# Variants of an antibody Fv against an Acinetobacter helix-turn-helix protein

The starting design is an antibody Fv that sits on a mostly helical surface of its target, a helix-turn-helix domain-containing protein from Acinetobacter. Nothing here is measured: all structures and binding effects are computational predictions.

Target: MKKQLSMMSDFEKQKLLNQFLHAPTEQLFPQESVAVYLQCSTNTLQRLRCVGGGMPYTKIGRTVAYKKQDVLEYQESRTVMNTAQLAS

Starting design: VH: QVQLVQSGAEVKKPGASVKVSCKASGYTFTHYLINWMRQAPGQGLEWMGWINPKNGFTKYADKFQGRVTFTLDTSISTAYMELSRLRSDDTAVYYCAREDILTLLMEYWGQGTLVTVSS VL: DVVMTQSPLSLPVTLGQPASISCRSSQSLEDKDGEIALHWYLQKPGQSPQLLIYKVSNRFSGVPDRFSGSGSGTDFTLKISRVEAEDVGVYYCMQDGLFTATFGQGTKLEIK

The predicted pose of the binder on its target:
């Protein structure tokens, strides 16, 4: 049974983060792992899916999965590295 | 620094349309939603909907469905709200606000645009 | 649509005294992770709304610690421990769901 983020201890969240960080880039993760990595809620991920333009995902019934590489690419696209990236 | 600058006040007759602009600067325009709100004189805030500059998707509040249209010009980082078939009770200050989807915050608002509808 | 109901709608307060504003939603705002997208805004006279409290209890940057938020489910409260003259204005609660957002009617805080 998949445990909701609200019921997880900091230790359990750290384990999800470590699993994500050490996985191959092709590995699929449920939204809870992605939410821990991006430091957001699964509701935020659901809203992002609804408004569009975010990370690709696979949906099988109620289950949502994200490829680690797509999560990393999304994060990279939003990372501000220097002032030149803001001047547009 | 993030700024949203709206077009100037408008006076319209009933039955006309109005188009309010919201020019964004200081951030990557396609990374955030633009929400539209209005506030009739002496009344509370009312959400009208949002547009996603990344893909053009929109959501309109039910009250405005069929009368409001959100559009974009991404080359100049500008969002537009057009309200048609104006009535006197559409007199209000109209606001745009940026929404950060990851934090769910509308922390940056335009200065507001007064639209007056009178005969 | 989620209806947000505020009380009181008018709140005269003596300087230095506490104030409390209630916001009630027509359905639970808790998501499956226990997170609640319920926010508080202040609109000072002649200004655009400004964010005070996000996700029930988090003070936005620059907001004094005399402001606090609490609540769960359908019942939420904004408290000001000691009202100052600069706190005058209209306070709105707001929820933002997956597709829609709705505001409460507003609570006008005045110094009496």
């Amino acid at each position: 049974m998949k445990k909701q983020l609200s019921m997880m201890s900091d230790f359990e969240k750290q384990k999800l983060l470590n699993q994500f960080l050490h996985a191959p880039t092709e590995q699929l993760f449920p939204q809870e792992s992605v939410a821990v990595y991006l430091q957001c809620s699964t509701n935020t991920l659901q809203r992002l899916r609804c408004v569009g333009g975010g990370m690709p995902y696979t949906k099988i019934g109620r289950t949502v999965a994200y490829k680690k590489q797509d999560v990393l690419e999304y994060q990279e696209s939003r990372t501000v590295m220097n002032t030149a990236q803001l001047a547009s | 620094q993030v700024q949203l600058v709206q077009s100037g006040a408008e006076v319209k007759k009933p039955g006309a349309s109005v188009k309010v602009s919201c020019k964004a600067s200081g951030y990557t325009f396609t990374h955030y939603l633009i929400n539209w709100m209005r506030q009739a004189p002496g009344q509370g805030l009312e959400w009208m909907g949002w547009i996603n500059p990344k893909n053009g998707f929109t959501k309109y509040a039910d009250k405005f469905q069929g009368r409001v249209t959100f559009t974009l010009d991404t080359s100049i980082s500008t969002a537009y709200m057009e309200l048609s078939r104006l009535r006197s009770d559409d007199t209000a200050v109209y606001y745009c606000a940026r929404e950060d989807i990851l934090t769910l915050l509308m922390e940056y608002w335009g200065q507001g645009t007064l639209v007056t509808v009178s005969s | 649509d989620v209806v947000m109901t505020q009380s009181p709608l008018s709140l005269p307060v003596t300087l230095g005294q506490p104030a409390s504003i209630s916001c009630r939603s027509s359905q639970s705002l808790e998501d499956k992770d226990g997170e609640i997208a319920l926010h508080w805004y202040l609109q000072k006279p002649g200004q655009s709304p400004q964010l005070l409290i996000y996700k029930v209890s988090n003070r936005f940057s620059g907001v004094p610690d005399r402001f606090s938020g609490s609540g769960s489910g359908t019942d939420f409260t904004l408290k000001i421990s000691r009202v100052e003259a600069e706190d005058v204005g209209v306070y709105y609660c707001m929820q933002d769901g997956l597709f829609t957002a709705t505001f409460g009617q507003g609570t006008k805080l005045e110094i009496k």

Numbering is sequential along each chain and follows no antibody scheme. In the heavy chain, CDR-H2 meets target Val51, Gly52 and Gly53, where a helix runs into a loop. In CDR-H3, heavy Glu99 and Asp100 form salt bridges with target Arg47 and Arg78, respectively. In the light chain, CDR-L1 lies across target Gln4 to Ser6 and Ser41 to Asn43, while CDR-L3 rests against target Gln46, Arg47 and Cys50.

## Light p.Phe99Leu

Candidate light p.Phe99Leu — predicted effect: favorable for binding. In CDR-L3, phenylalanine rests on target Cys50, whereas leucine only grazes target Arg47, Cys50 and Val51. Heavy Leu33 also loses its packing against target Val51. The smaller side chain may be easier to accommodate, but the contacts do not explain the gain. This candidate becomes the running best.

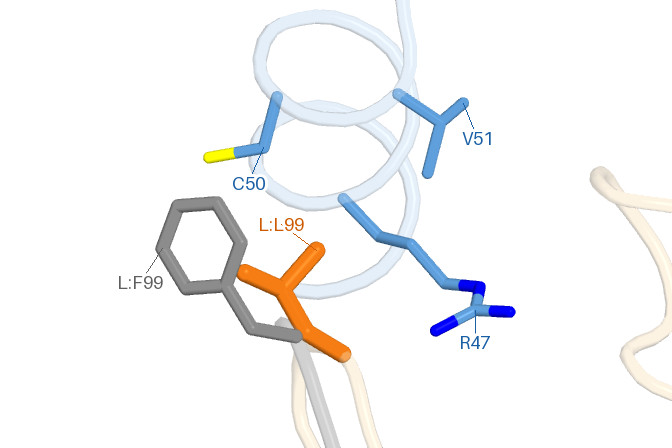
Light p.Phe99Leu, with the old side chain in gray, the new one in orange and target Arg47, Cys50 and Val51 in blue. Throughout, dashed lines are the polar contacts of just the one model drawn; the discussion ignores those that don't recur across predictions.

## Heavy p.Leu104Glu

For heavy p.Leu104Glu, predicted binding to the target is about steady. The CDR-H3 leucine skims target Thr44 and Arg47. Glutamate hydrogen-bonds to that threonine, and heavy Leu102 gains packing against target Arg78. The cost of drawing a carboxylate out of water may cancel these additions. The change is not kept.

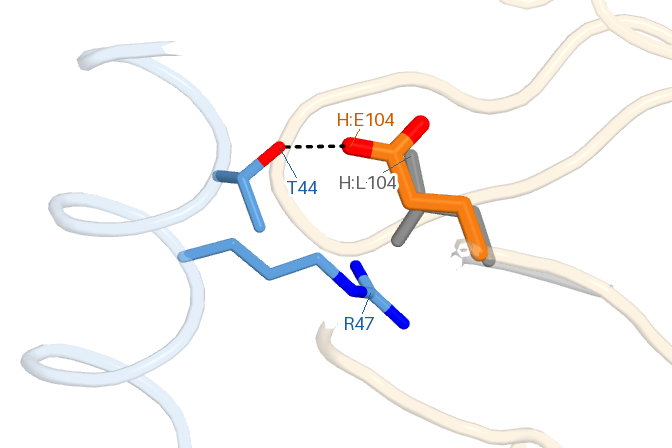
Heavy p.Leu104Glu beside target Thr44 and Arg47.

## Heavy p.Tyr32Asp/p.Asn52His

With heavy p.Tyr32Asp/p.Asn52His, the predicted affinity for the target falls sharply. Beforehand, heavy Tyr32 in CDR-H1 just reaches target Arg78, and heavy Asn52 in CDR-H2 hydrogen-bonds to the backbone of target Val51 and Gly52. The new complex cannot be modelled reliably. Disruption of those bonds is a plausible cause, but the changes cannot be judged separately, and both are dropped.

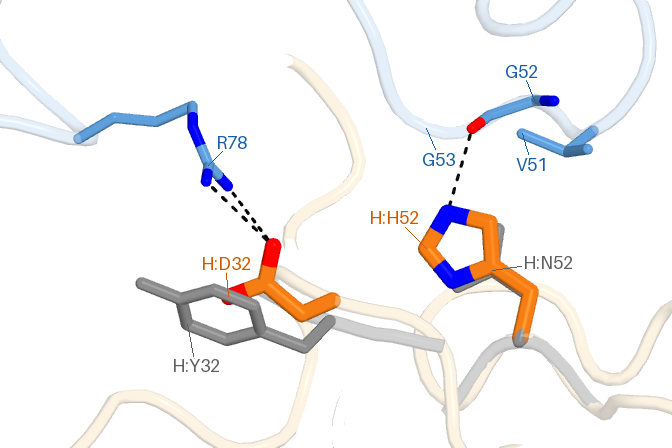
Heavy p.Tyr32Asp/p.Asn52His with target Val51, Gly52, Gly53 and Arg78.

## Light p.Asp33Arg

Light p.Asp33Arg against the target: predicted to be unfavorable. The CDR-L1 aspartate fits against target Leu5, Ser41 and Thr42, hydrogen-bonding to the threonine's backbone and side chain. Arginine instead bonds to target Gln46 and, through its backbone, to target Ser6. It lies against target Thr42 and Asn43, while light Asp31 loses its packing on the latter. The long cation apparently cannot replace the short acid's grip on the threonine. Aspartate stays.

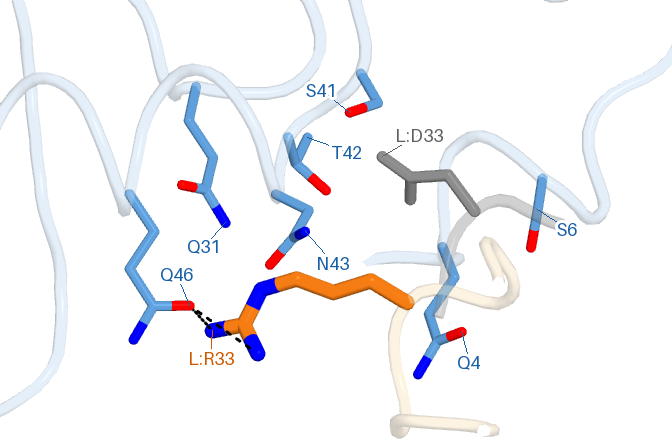
Light p.Asp33Arg among target residues including Ser6, Thr42, Asn43 and Gln46.

## Light p.Gly97Asp

Relative to the running best, light p.Gly97Asp is predicted to weaken the association with the target. The CDR-L3 glycine has only marginal contact with target Arg47 in the running best, and aspartate forms a backbone hydrogen bond to it. That added bond does not explain the loss; the loop may need glycine's small size or flexibility. The change is set aside.

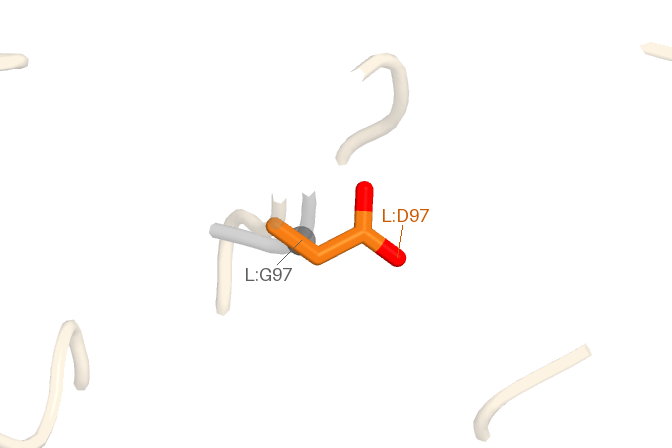
Light p.Gly97Asp, with no target residue close enough to be drawn.

## Heavy p.Ile101Val / light p.Leu98Trp

Candidate heavy p.Ile101Val / light p.Leu98Trp — predicted effect: favorable for binding. In CDR-H3, valine keeps isoleucine's contact with target Leu48 but gives up target Val51. In CDR-L3, tryptophan retains leucine's packing against target Gln46 and Arg47 and its backbone bond to that arginine, and extends to target Cys50. Heavy Leu102 also gains contact with target Arg78, and the light Gly97 backbone bonds to target Asn43.

The broad indole may cover the helix better, although neither change can take the credit alone. Both enter the running best.

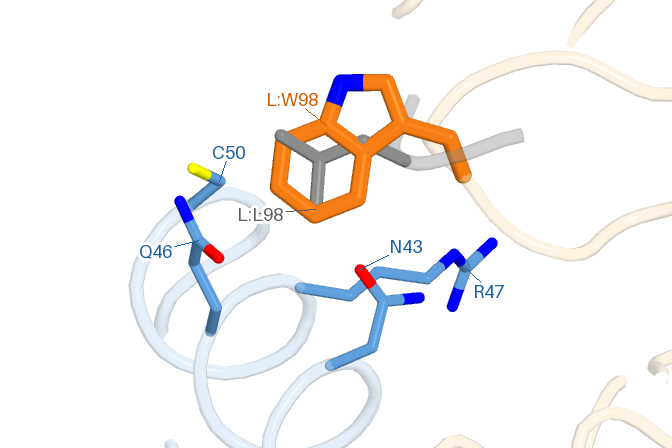
Light p.Leu98Trp with target Asn43, Gln46, Arg47 and Cys50.

## Heavy p.Leu104Glu

For heavy p.Leu104Glu on this background, predicted binding to the target is lower. Heavy Leu104 now lies against target Arg47, and glutamate trades that packing for a hydrogen bond to target Thr44. The same change is roughly neutral where leucine hardly engages the target, which suggests that there is now more to lose. Leucine stays.

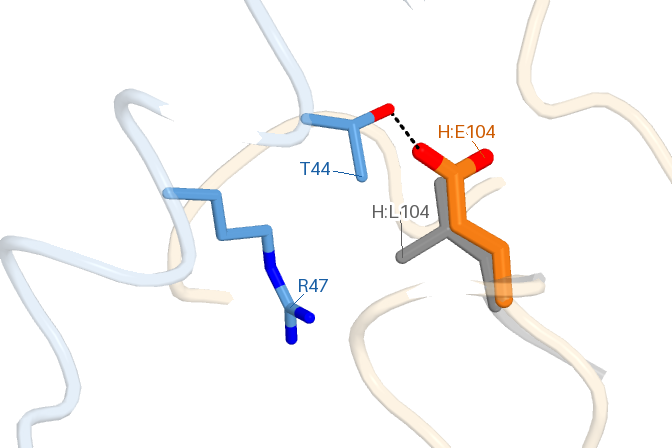
Heavy p.Leu104Glu near target Thr44 and Arg47.

## Light p.Asp33His

With light p.Asp33His, the computed affinity falls steeply. Histidine hydrogen-bonds to target Thr42 and Asn43 and, through its backbone, to target Ser6. However, it lacks aspartate's bond to the target Thr42 backbone and its fit against target Leu5, Ser41 and Thr42. Backbone bonds from light Gly97 to target Asn43 and from light Trp98 to target Arg47 also disappear, suggesting that the ring unsettles CDR-L3 too. The change is dropped.

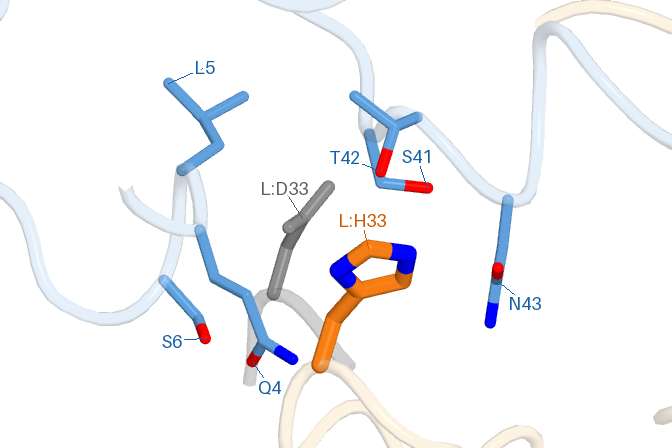
Light p.Asp33His with target Gln4, Leu5, Ser6, Ser41, Thr42 and Asn43.

## Light p.Asp96Ile

Light p.Asp96Ile against the target: no clear effect on predicted binding. Either residue at this CDR-L3 position only brushes target Arg47. Elsewhere, heavy Val101 gains contact with target Val51, heavy Leu102 exchanges target Tyr74 for Cys40, and light Glu35 bonds to target Thr44. Heavy His31 loses its backbone bond to target Arg78, and heavy Leu104 its packing on target Arg47. These shifts may balance out, and the running best stands.

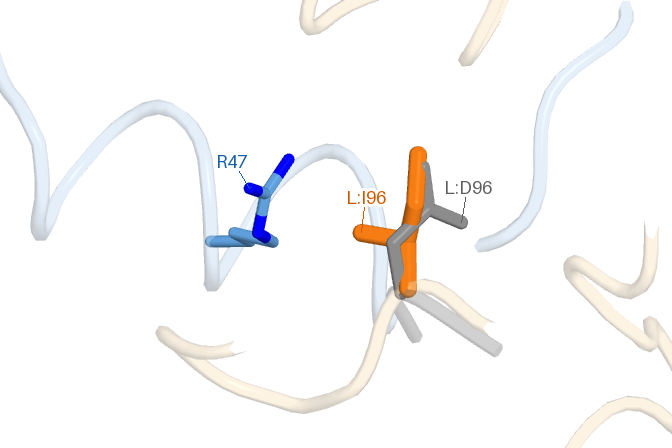
Light p.Asp96Ile beside target Arg47.

## Heavy p.Phe57Lys / light p.Trp98Leu

Relative to the running best, heavy p.Phe57Lys / light p.Trp98Leu leaves the predicted association about the same. In CDR-H2, phenylalanine grazes target Cys50 and Val51, whereas lysine bonds to the cysteine's backbone and lies along the valine. Light Leu98 keeps the same target partners as tryptophan. Heavy Leu33 regains target Val51, but heavy Leu102 loses target Arg78 and light Gly97 its bond to target Asn43. The changes may offset each other, or each may matter little. Neither is kept.

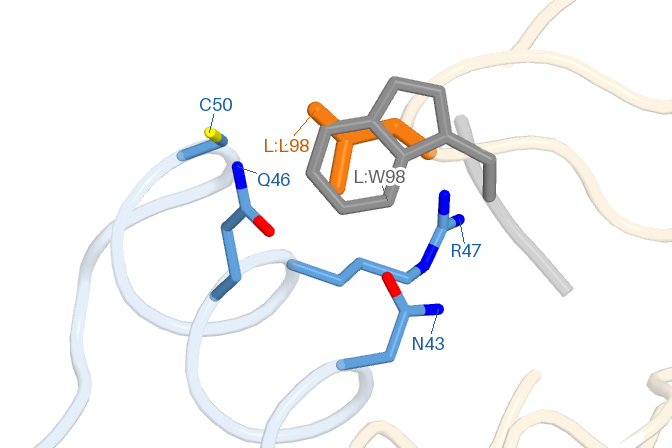
Light p.Trp98Leu with target Asn43, Gln46, Arg47 and Cys50.

## Light p.Gly97Ala

Candidate light p.Gly97Ala — predicted effect: unfavorable for binding. Alanine preserves glycine's backbone bond to target Asn43, but neighboring light Trp98 no longer packs against target Arg47. Even a methyl group may be enough to disturb this loop, so glycine stays.

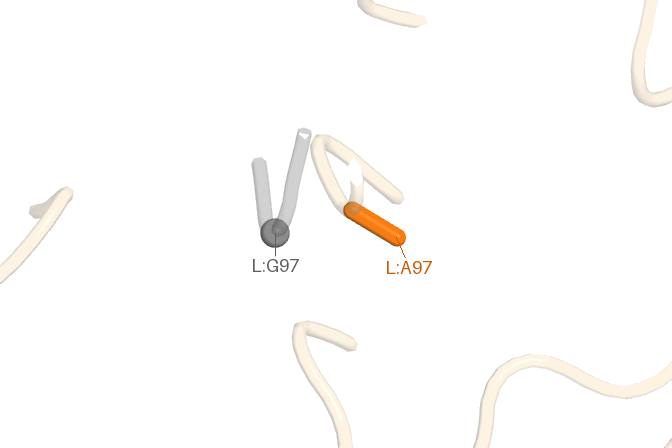
Light p.Gly97Ala, with no target residue near enough to appear.

## Light p.Lys32Ser/p.Gly97Ser

For light p.Lys32Ser/p.Gly97Ser, predicted binding is lower. Light Ser32 in CDR-L1 keeps lysine's backbone bond to target Ser6. Light Ser97 loses glycine's bond to target Asn43 and finds no lasting partner, and light Trp98 loses its backbone bond to target Arg47. Heavy Leu102 leaves target Tyr74 and Arg78 for Leu38, while heavy Leu33 and Val101 gain target Val51 and Arg47, respectively. The result fits a preference for light Gly97, though the pair does not isolate it. Both changes are dropped.

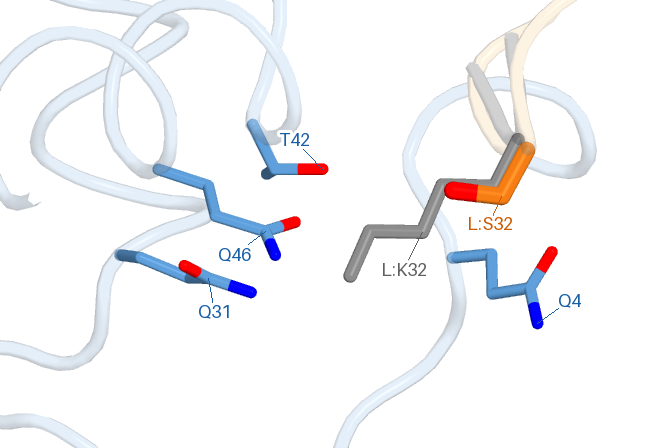
Light p.Lys32Ser with target Gln4, Gln31, Thr42 and Gln46.

## Heavy p.Tyr32Lys

With heavy p.Tyr32Lys, the expected affinity falls. Tyrosine makes only glancing contact with target Arg78, and lysine puts a positive charge close to that positive side chain. Repulsion is the likely cost, showing how a position with little contact can still matter. Tyrosine is retained.

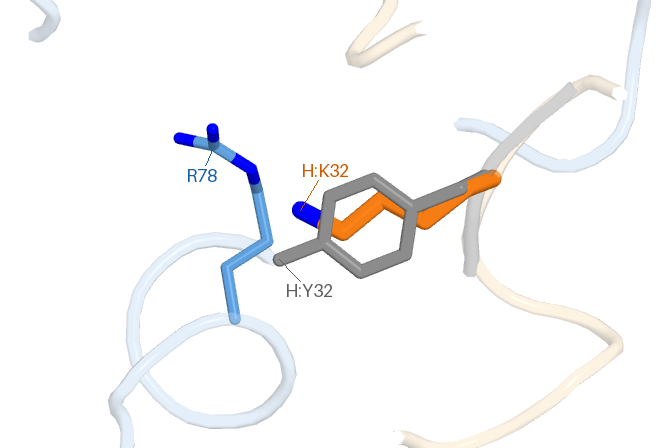
Heavy p.Tyr32Lys beside target Arg78.

## Heavy p.Asn55Tyr

Heavy p.Asn55Tyr against the target: predicted to be strongly unfavorable. The CDR-H2 asparagine hydrogen-bonds to the backbone of target Val51. With tyrosine, the Fv's placement is too uncertain to assign contacts. A bulky ring probably cannot reproduce the compact amide's bond, and the change is discarded.

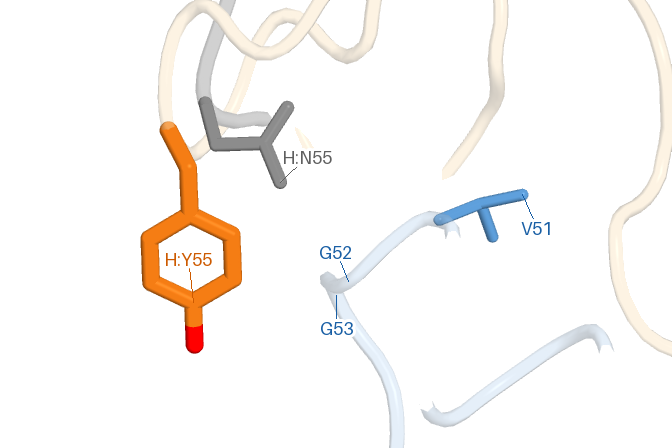
Heavy p.Asn55Tyr with target Val51, Gly52 and Gly53.

## Heavy p.Asn52Ser

Relative to the running best, heavy p.Asn52Ser greatly weakens the modelled association. Asparagine bonds to the backbone of target Val51 and Gly52, whereas serine scarcely reaches the valine. Heavy His31 also loses its backbone bond to target Arg78. Serine is polar but seems too short to make the same bonds. Asparagine stays.

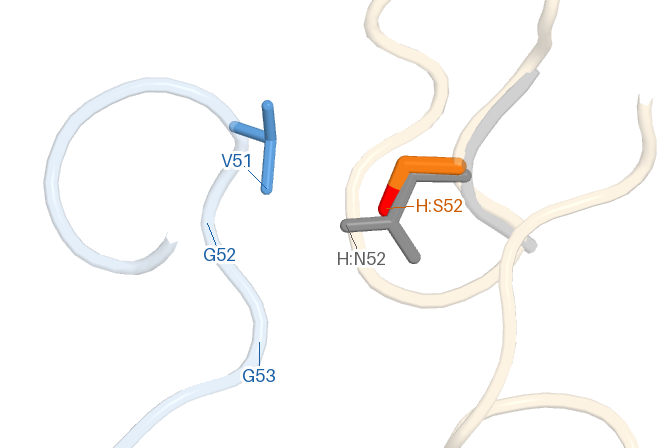
Heavy p.Asn52Ser beside target Val51, Gly52 and Gly53.

## Heavy p.Asn52Trp/p.Leu104Asn

Candidate heavy p.Asn52Trp/p.Leu104Asn — predicted effect: strongly unfavorable for binding. The pair removes both the amide that holds the backbone of target Val51 and Gly52 and the leucine that rests on target Arg47. No dependable arrangement of the complex emerges. The loss resembles those of other candidates lacking heavy Asn52, but either change could contribute. Neither is carried forward.

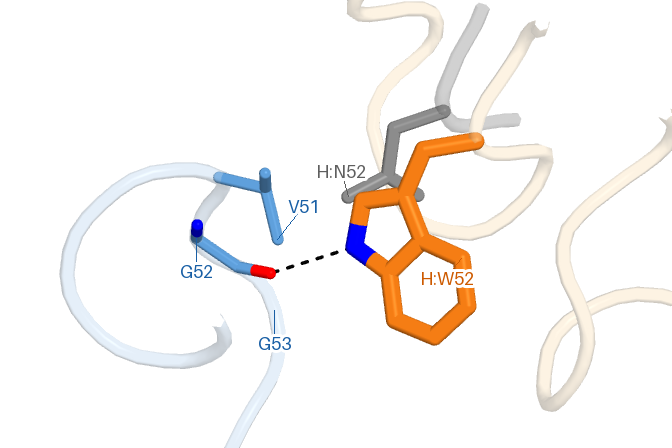
Heavy p.Asn52Trp near target Val51, Gly52 and Gly53.

## Heavy p.His31Leu

For heavy p.His31Leu, predicted binding to the target is higher. The CDR-H1 histidine bonds to target Arg78 through its backbone, whereas leucine settles against target Ser77 and Arg78. Light Lys32 also gains packing against target Thr42. Arginine has a hydrocarbon stem beneath its charged tip, which may explain why a nonpolar neighbor suits this site. The change joins the running best.

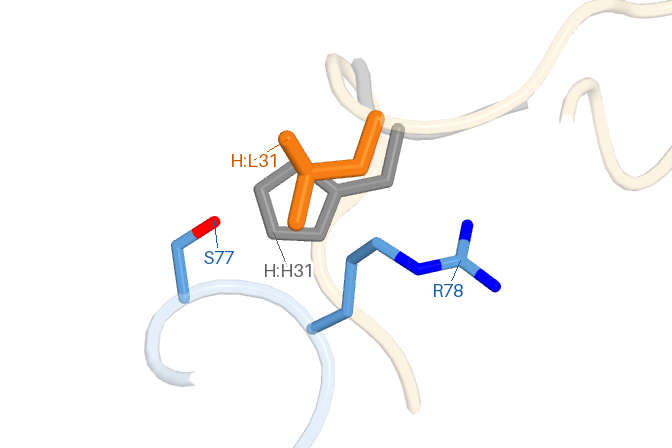
Heavy p.His31Leu with target Ser77 and Arg78.

## Light p.Asp33His

With light p.Asp33His on this background, the predicted affinity falls sharply. Aspartate's network around target Leu5, Ser41 and Thr42 gives way to a hydrogen bond to target Gln4. Light Asp31 switches its bond from target Ser41 to Asn43, light Lys32 loses target Thr42, and light Gly97 loses its bond to target Asn43. Histidine sits differently on the two backgrounds but misses the target Thr42 backbone in both, a plausible shared cause. Aspartate is retained.

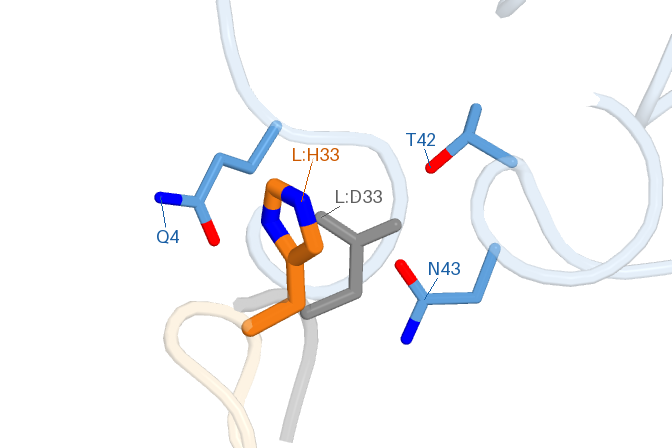
Light p.Asp33His with target Gln4, Thr42 and Asn43, the old binder laid onto the new pose.

## The overall best

The overall best carries heavy p.His31Leu/p.Ile101Val and light p.Leu98Trp/p.Phe99Leu. Its predicted binding is far better than that of the starting design, and its interface is modelled with moderate confidence.

Final design: VH: QVQLVQSGAEVKKPGASVKVSCKASGYTFTLYLINWMRQAPGQGLEWMGWINPKNGFTKYADKFQGRVTFTLDTSISTAYMELSRLRSDDTAVYYCAREDVLTLLMEYWGQGTLVTVSS VL: DVVMTQSPLSLPVTLGQPASISCRSSQSLEDKDGEIALHWYLQKPGQSPQLLIYKVSNRFSGVPDRFSGSGSGTDFTLKISRVEAEDVGVYYCMQDGWLTATFGQGTKLEIK

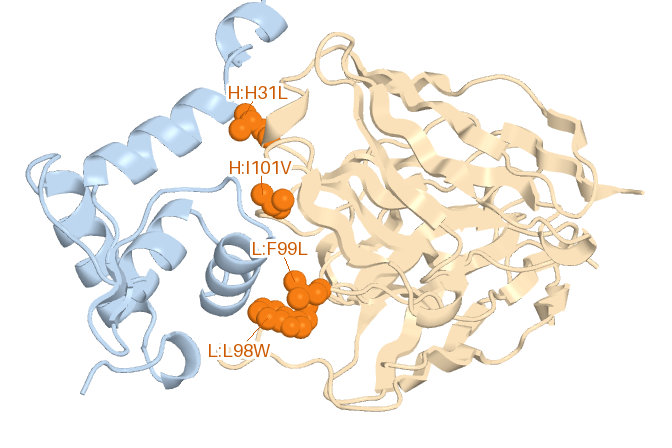
The whole final complex, with the target in pale blue, the binder in pale orange and the side chains that differ from the start as orange spheres.

## What this target wants from a binder

The predictions most clearly favor compact polar side chains that reach the target's backbone: heavy Asn52 and Asn55 at the turn around target Val51, and light Asp33 at target Thr42. They also favor glycine at light position 97, probably for the shape of the loop.

Around the target's arginines, the favored models combine acids with nonpolar packing. Target Arg47 meets heavy Glu99, heavy Leu104 and light Trp98, while target Arg78 meets heavy Asp100, Leu31 and Leu102. The acids are never varied, so their value is inferred from contacts. Light Trp98 and heavy Val101 are supported as a pair, and leucine is preferred to phenylalanine at light position 99.

The predictions argue against lysine at heavy position 32, any tested side chain at light position 97, and bulkier or shorter substitutes for the residues that hold the target's backbone. They also give little reason to trade established packing for a new hydrogen bond.